Substitutions in a minibinder against Bacteroidales flavodoxin

The target is a flavodoxin from Bacteroidales: MKKIGIFYGSTTGTTLEVAQEIAKCLDVKPEDVHDVASVSPSSVAGYDMVILGASTWGAGDLQEDMATFIDGLQALDLENKEVAIFGCGDESMSDTFCNSVGEIYHRLHDTHAMFIAPFNNDGYNYQHSDSNVHGLIVGLCIDNVNHPEMTSDRVKKWCDVIKEEIV

The starting binder, our first parent, is: MPSAETVRALIRRIEEAIEERGDKRGQPVFKRLSEQFAGIENSAEARDFLYRLFGRLLDRVLAR

Here is the predicted structure of the unmutated complex.
């Protein structure tokens, strides 16, 4: 049975709320849901699968606590880890929608982590997102600002993808 | 990074393995990944992402 840890960077609580919905869908215990401001990057060693999530700020910047946490992870060899990515954004910031998802993916690429659970951004309307790697959406994007009604269904469907990709 | 030809060969092998073993669990995963691949065959980075997932799928099908 794979042990799953959820690690989130949240300033206003929106990303925490999404992390908690994911935890409920995947039966992840509260003790395995971590605010990255309160734990070290070495905490990922205890998990077979790590779910990383952060909001996008300002001109497309990754949330500060997650950026610091990722700095620590970049120095690790994650070859035996599966990594799934989620992020919160605002489609009205149409040139940087959920860029956090793409930034996490690209900054961890050289760790040899196995990225999982590519998804879609169906129903959102934006001009650019770094979550889109040449046509592949490399994680779950959520917009609770403009489309709160879409969130629960998108989280459930993404978790179904994760369940299909684990034993 | 794998070529598109390498990924297509892996896809054919997975399809054969699923059919030979009657793997009902692997079939929806295979369909979803194949649909995503069709949209991104010419991108080396996106292709590499899916190649690793296809490899894991084959391992699971063969282990069942």
């Amino acid at each position: 049975m794979k042990k799953i840890g959820i690690f989130y960077g949240s300033t206003t609580g929106t990303t925490l709320e999404v992390a908690q919905e994911i935890a409920k869908c995947l039966d992840v215990k509260p003790e395995d849901v971590h605010d990255v401001a309160s734990v070290s990057p070495s905490s990922v060693a205890g998990y077979d699968m790590v779910i990383l999530g952060a909001s996008t700020w300002g001109a497309g910047d990754l949330q500060e606590d997650m950026a610091t946490f990722i700095d620590g992870l970049q120095a690790l060899d994650l070859e035996n880890k599966e990594v799934a990515i989620f992020g919160c954004g605002d489609e009205s910031m149409s040139d940087t929608f959920c860029n956090s998802v793409g930034e996490i993916y690209h900054r961890l690429h050289d760790t040899h982590a196995m990225f999982i659970a590519p998804f879609n951004n169906d129903g959102y309307n934006y001009q650019h997102s770094d979550s889109n790697v040449h046509g592949l959406i490399v994680g779950l994007c959520i917009d609770n600002v403009n489309h709160p009604e879409m969130t629960s269904d998108r989280v459930k469907k993404w978790c179904d993808v994760i369940k299909e990709e684990i034993v | 990074m794998p070529s598109a030809e390498t990924v297509r060969a892996l896809i054919r092998r997975i399809e054969e393995a699923i059919e030979e073993r009657g793997d009902k669990r692997g079939q929806p995963v295979f369909k979803r990944l194949s649909e995503q691949f069709a949209g991104i065959e010419n991108s080396a980075e996106a292709r590499d992402f899916l190649y690793r997932l296809f490899g894991r799928l084959l391992d699971r099908v063969l282990a069942r």

All the structures and outcomes we discuss come from computer prediction, and none has been tested by experiment.

Mutant 1. Here the binder substitutions Ile40 to Ser, Ala46 to Leu and Phe49 to Asp sharply lower predicted binding. In the parent, Ile40 and Ala46 touch the target's Leu136, and Phe49 rests against its Tyr105, Phe115, Pro118, Leu136 and Val138. The mutant cannot be placed reliably. A carboxylate on that hydrophobic patch is a plausible culprit, though the changes come together.

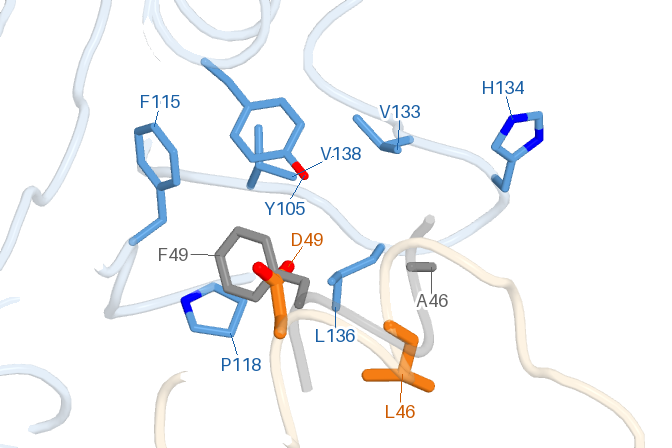
Phe49 to Asp and Ala46 to Leu near target Tyr105, Phe115 and Leu136, with old side chains gray, new ones orange and target residues blue. Throughout, dashed lines are the polar contacts of just the one model drawn; the text follows the consensus of the predictions, so the two can differ.

Mutant 2. Changing Arg52 to His, Arg56 to Asn and Arg60 to Leu likely disfavors complex formation, and strongly. The parent's Arg56 forms salt bridges with target Glu82 and Glu165, Arg60 hydrogen-bonds to the backbone of target Glu164, and Arg52 only grazes the surface. No dependable complex emerges, perhaps because this acidic region needs long, positive side chains.

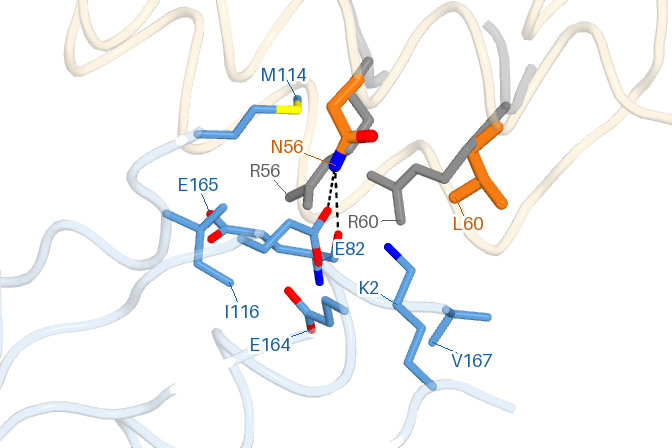
Arg56 to Asn and Arg60 to Leu, with target Glu82, Glu164 and Glu165.

Mutant 3. As a result of Glu45 to Gln, Leu50 to Ser, Leu53 to Ser and Arg56 to His, predicted affinity falls steeply. The parent's leucines cover target Leu136, Ile116 and Pro118, and Glu45 hydrogen-bonds to target His106. Serine offers little hydrophobic cover, and histidine is a poor stand-in for the salt-bridging arginine. With the mutant's position uncertain, we cannot divide the blame.

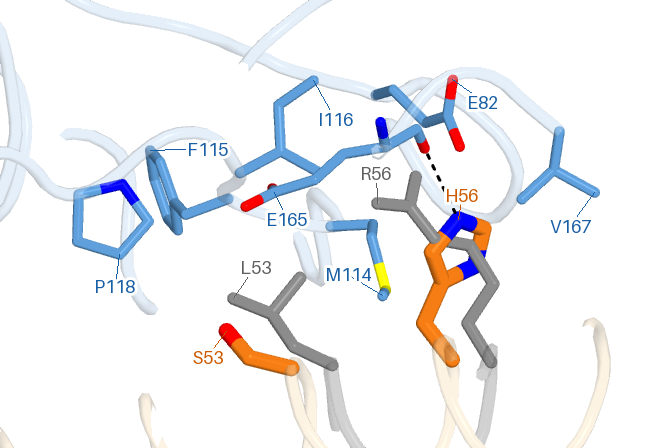
Arg56 to His and Leu53 to Ser, with target Glu82, Ile116, Pro118 and Glu165.

Mutant 4. The effect of Arg32 to Leu, Glu45 to Asn and Phe49 to Leu on predicted binding is strongly negative. In the parent, Arg32 reaches from the binder's second helix to pair with target Glu164 and Glu165. Leucine cannot make those salt bridges, and the mutant also gives up an acid and an aromatic ring. Any of these could explain why it finds no convincing fit.

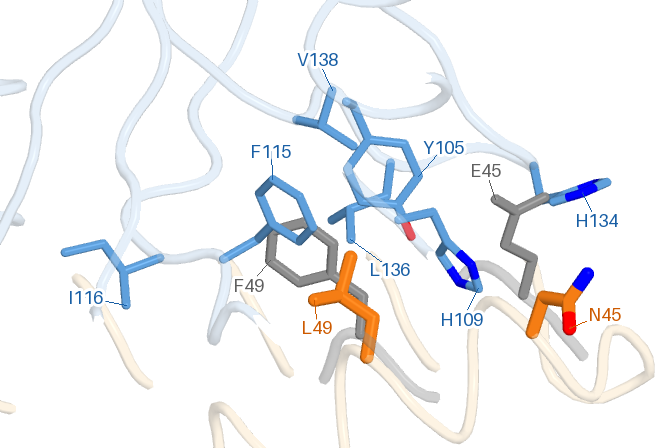
Phe49 to Leu and Glu45 to Asn, with target Tyr105, Phe115, His134 and Leu136.

Mutant 5. Relative to the parent, Arg32 to Trp, Ile40 to Arg, Ala46 to Leu and Arg52 to Tyr greatly weaken the predicted association. Arg32 again loses its charge, while a new charge replaces the loop isoleucine that lies against target Gly135 and Leu136. Both look like mismatches, but we have no trustworthy complex in which to check.

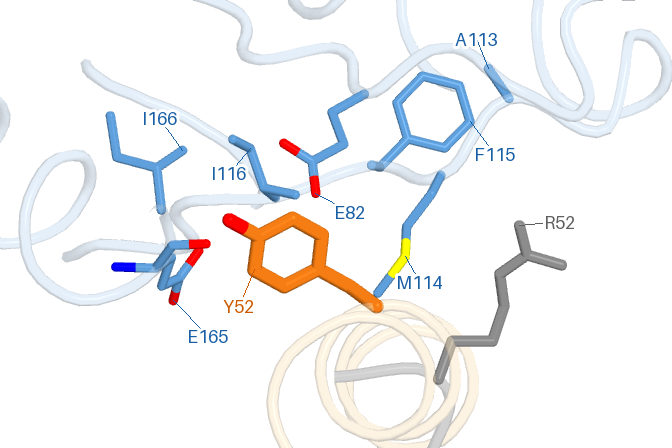
Arg52 to Tyr, with target Ala113, Met114 and Phe115.

Mutant 6. With Gln36 to Asn, Ile40 to Val, Ala46 to Met and Phe49 to Tyr, predicted affinity comes out ahead of the parent's. Where alanine touches only target Leu136, Met46 also reaches Val133 and His134. Tyr49 keeps the ring's contacts except target Val138, Val40 preserves those of isoleucine, and Asn36 retains target Leu136 but leaves Pro118. The binder's Glu45 slips off target Val133. Methionine's longer reach may help, though no substitution is isolated, and we carry all four forward as the new parent.

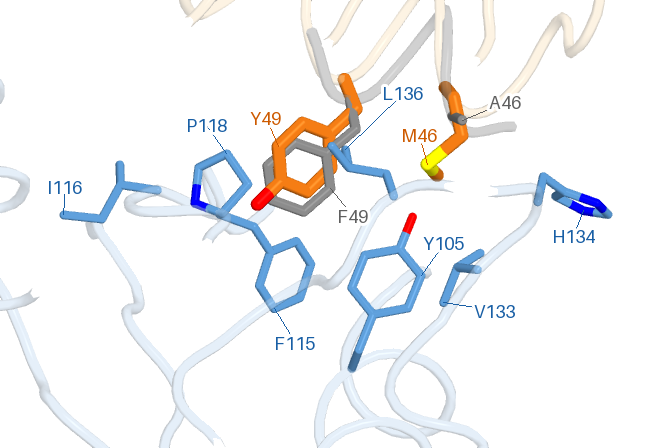
Phe49 to Tyr and Ala46 to Met, with target Tyr105, Phe115, Val133, His134 and Leu136.

Mutant 7. Here Val29 to Glu, Leu33 to Phe, Asn36 to Ser and Glu45 to Ala lower predicted binding considerably. The parent's Val29 sits against target Glu164, so a glutamate there could be repelled. Alanine also cannot make the hydrogen bond that Glu45 now forms with target Tyr105. These remain inferences, since the mutant's placement is unclear.

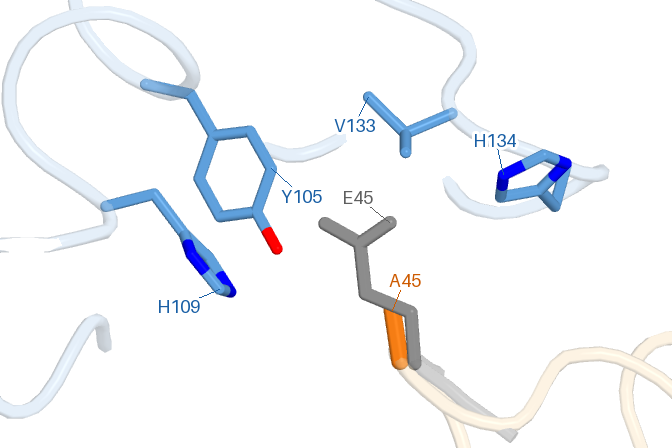
Glu45 to Ala, with target Tyr105, Val133 and His134.

Mutant 8. Ser43 to Thr likely leaves complex formation unaffected. Either small hydroxyl side chain in this binder loop touches target His134. Nearby, the binder's Glu41 gains a backbone hydrogen bond with that histidine and Phe37 meets target Leu136, while Asn36 trades that leucine for a hydrogen bond to the backbone of target Pro118. The reshuffling brings no net benefit, and we keep the parent.

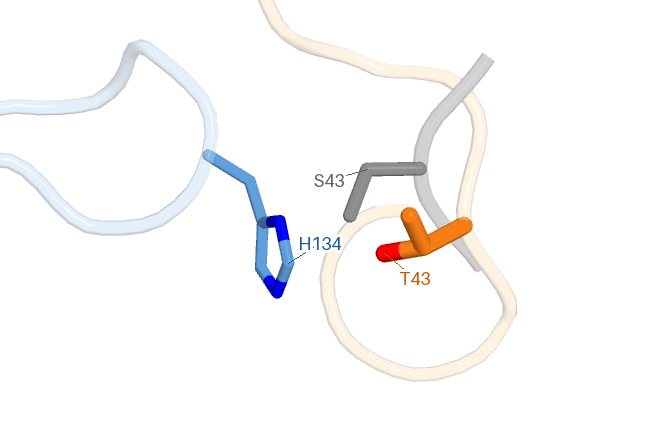
Ser43 to Thr beside target His134.

Mutant 9. With Leu53 to Arg, predicted affinity holds. Arginine keeps leucine's contacts with target Met114 and Ile116, leaves Pro118, and adds a salt bridge to Glu165. The binder's Tyr49 gains a hydrogen bond to the backbone of target Phe115 but loses Tyr105 and Pro118, and binder Arg60 approaches the like-charged target Lys2. Gains and losses seem to cancel, so the parent stays.

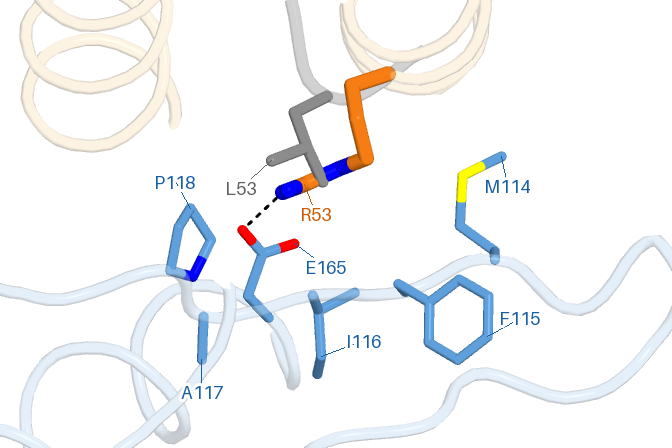
Leu53 to Arg, with target Met114, Ile116, Pro118 and Glu165.

Mutant 10. The effect of Leu33 to Tyr, Arg52 to Met, Leu53 to Asp and Arg56 to Tyr on predicted binding is markedly negative. In the parent, Arg52 hydrogen-bonds to the backbone of target Ala113, and Arg56 pairs with target Glu82. Neither replacement can mimic that, and Asp53 would bring an acid to the hydrophobic surface near target Glu165. No credible complex results.

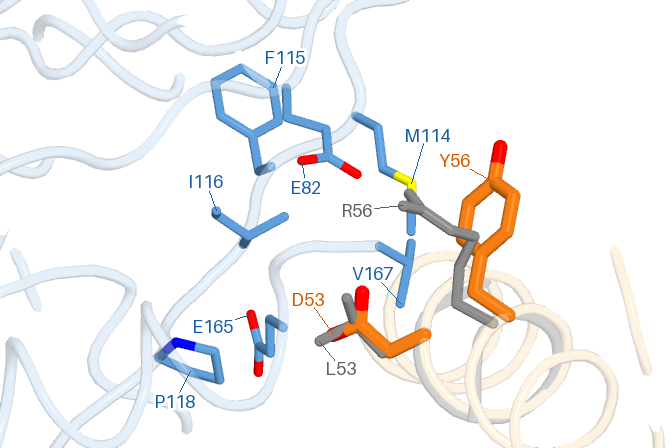
Arg56 to Tyr and Leu53 to Asp, with target Glu82, Met114, Ile116 and Glu165.

Mutant 11. Relative to the parent, Leu50 to Phe strengthens the predicted association. The leucine, in the binder's third helix, only brushes target Leu136, whereas the larger ring settles against it. Binder Tyr49 and Leu53 both lose target Pro118, and Leu53 also loses Ile116, so fuller cover of Leu136 apparently outweighs those losses. This single substitution earns the credit and joins the parent.

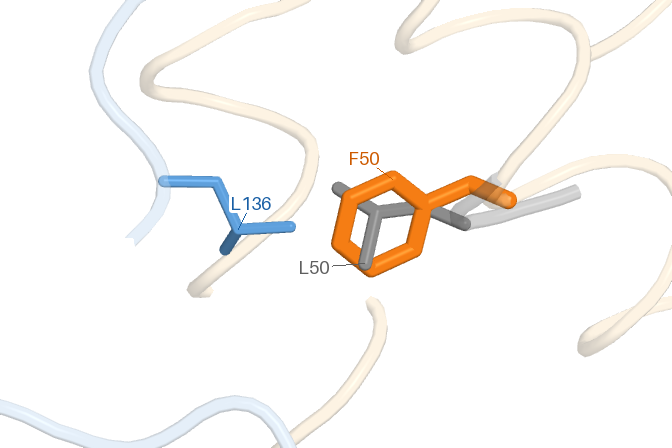
Leu50 to Phe beside target Leu136.

Mutant 12. With Leu33 to His, Glu45 to Gly, Leu53 to Ala and Arg56 to Gln, predicted affinity comes out far behind the parent's. Glycine cannot supply Glu45's hydrogen bonds to target Tyr105 and His134, and may loosen the helix. Alanine offers target Met114 less cover, and glutamine cannot form salt bridges with target Glu82 and Glu165. Where this mutant would sit is unresolved.

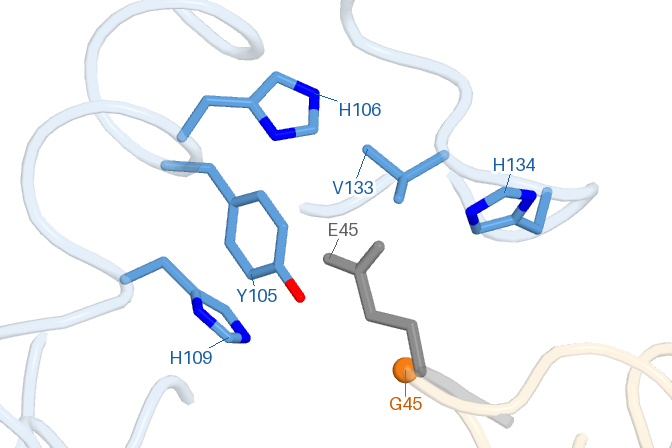
Glu45 to Gly, with target Tyr105, His106 and His134.

Mutant 13. Here Met46 to Ile, Tyr49 to His and Arg64 to Glu cut predicted binding sharply, leaving no reliable complex. The parent's Met46 and Tyr49 together cover target Val133, Leu136, Tyr105 and Phe115, which a branched side chain and a smaller, more polar ring may do less well. Glutamate also cannot donate the hydrogen bond that the terminal Arg64 gives the backbone of target Val167.

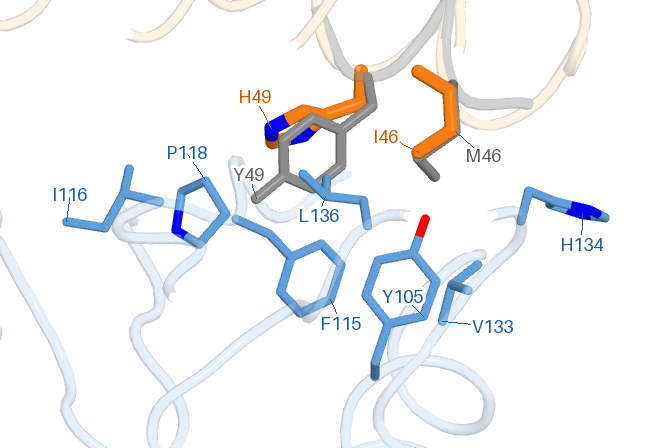
Tyr49 to His and Met46 to Ile, with target Tyr105, Phe115, Val133 and Leu136.

Mutant 14. Changing Arg25 to Asn, Arg32 to Gln, Ser43 to Phe and Arg56 to His likely disfavors complex formation by a wide margin. The parent's Arg25 hardly reaches target Val167, but Arg32 and Arg56 form salt bridges across target Glu82, Glu164 and Glu165. Losing these may be why the mutant has no clear placement, although Phe43 could also crowd target His134.

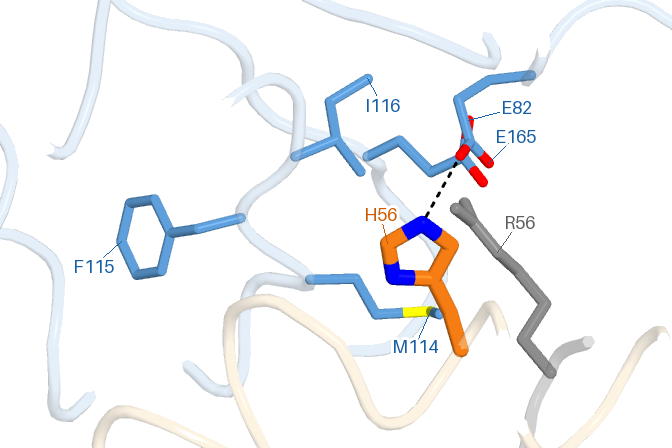
Arg56 to His, with target Glu82, Met114 and Glu165.

Mutant 15. As a result of Tyr49 to Leu, Phe50 to Asn, Leu53 to Glu and Arg64 to Ala, predicted affinity drops a long way. Both binder rings that cover target Leu136 disappear, and an acid replaces the leucine against target Met114. A stripped hydrophobic face is a reasonable explanation, but the modelled complex is too uncertain to confirm it.

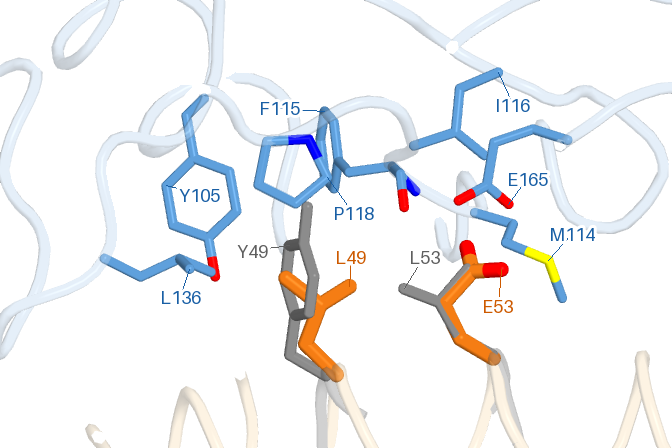
Tyr49 to Leu and Leu53 to Glu, with target Tyr105, Met114, Leu136 and Glu165.

Mutant 16. The effect of Glu45 to Gln on predicted binding is strongly negative. Yet glutamine keeps the hydrogen bonds to target Tyr105 and His134, so the local contacts do not explain it. Farther away, binder Leu53 leaves target Met114 and Arg56 loses its salt bridge to target Glu165, while Leu33 gains target Pro118. The negative charge itself may matter, which would fit the other mutants that replace Glu45.

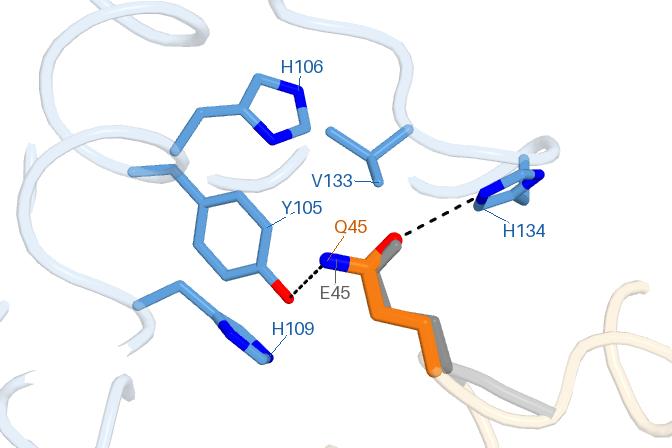
Glu45 to Gln, with target Tyr105, His106 and His134.

Mutant 17. Relative to the parent, Ser43 to Thr, Leu53 to Arg and Arg60 to Lys strengthen the predicted association. Arg53 keeps target Met114, adds Ile116 and pairs with Glu165 as binder Arg56 lets go of it. Thr43 stays against target His134, and Lys60 keeps arginine's bonds to target Glu82 and the Glu165 backbone. Binder Glu41 gains a backbone hydrogen bond with target His134, and Tyr49 gains one to the target's Phe115 backbone while leaving Tyr105. Thr43 and Arg53 are each neutral in the earlier parent with Leu50, and Lys60 is never tested alone, so we credit the combination and keep all three.

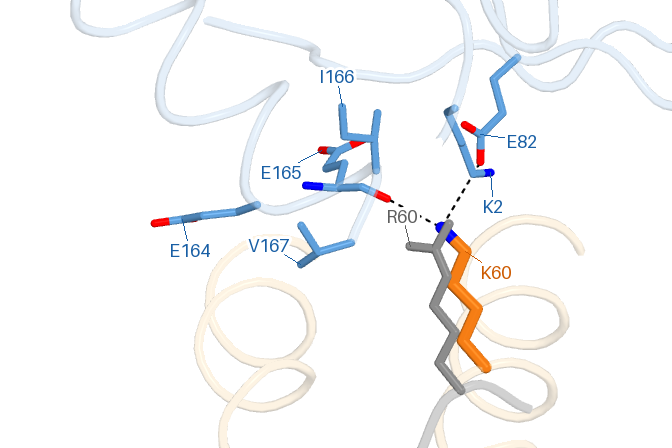
Arg60 to Lys, with target Lys2, Glu82 and Glu165.

Mutant 17 is the best design overall, with a confidently modelled interface and predicted binding far better than that of the starting binder.

Its sequence is: MPSAETVRALIRRIEEAIEERGDKRGQPVFKRLSENFAGVENTAEMRDYFYRRFGRLLDKVLAR

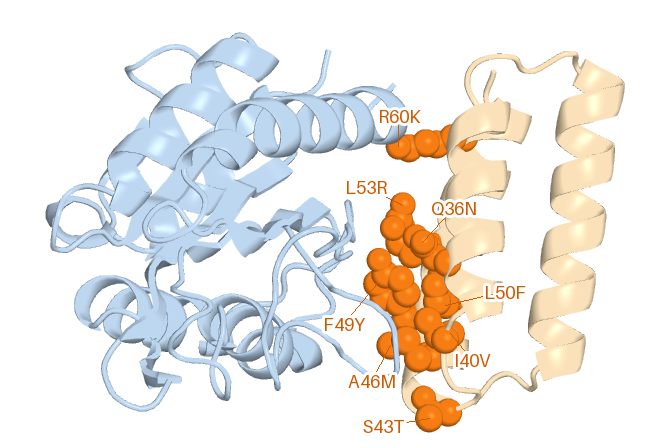
The whole final complex, with the target pale blue, the binder pale orange and side chains that differ from the start as orange spheres.

So what does this flavodoxin want? The predictions favor generous hydrophobic cover around its Leu136 and Phe115, supplied by the binder's Val40, Met46, Tyr49 and Phe50. The clearest evidence is for phenylalanine at position 50, and every mutant without phenylalanine or tyrosine at 49 fares badly. Beside this patch, the predictions favor glutamate at binder position 45, facing target Tyr105 and His134, where even glutamine falls short. Position 43 accepts serine or threonine.

Toward the target's Glu82, Glu164 and Glu165, the predictions favor long, positive side chains: arginine at binder positions 32 and 56, and lysine or arginine at 60. Position 53 takes leucine or arginine, both able to lie along target Met114, and Arg52 and Arg64 hydrogen-bond to the target's backbone.

The predictions argue against neutralizing Glu45, removing the salt-bridging arginines, putting acids at binder positions 49 or 53, or placing small polar residues on the hydrophobic face. Only the Glu45 warning rests on a single substitution, and the others are inferred from mutants with several changes at once.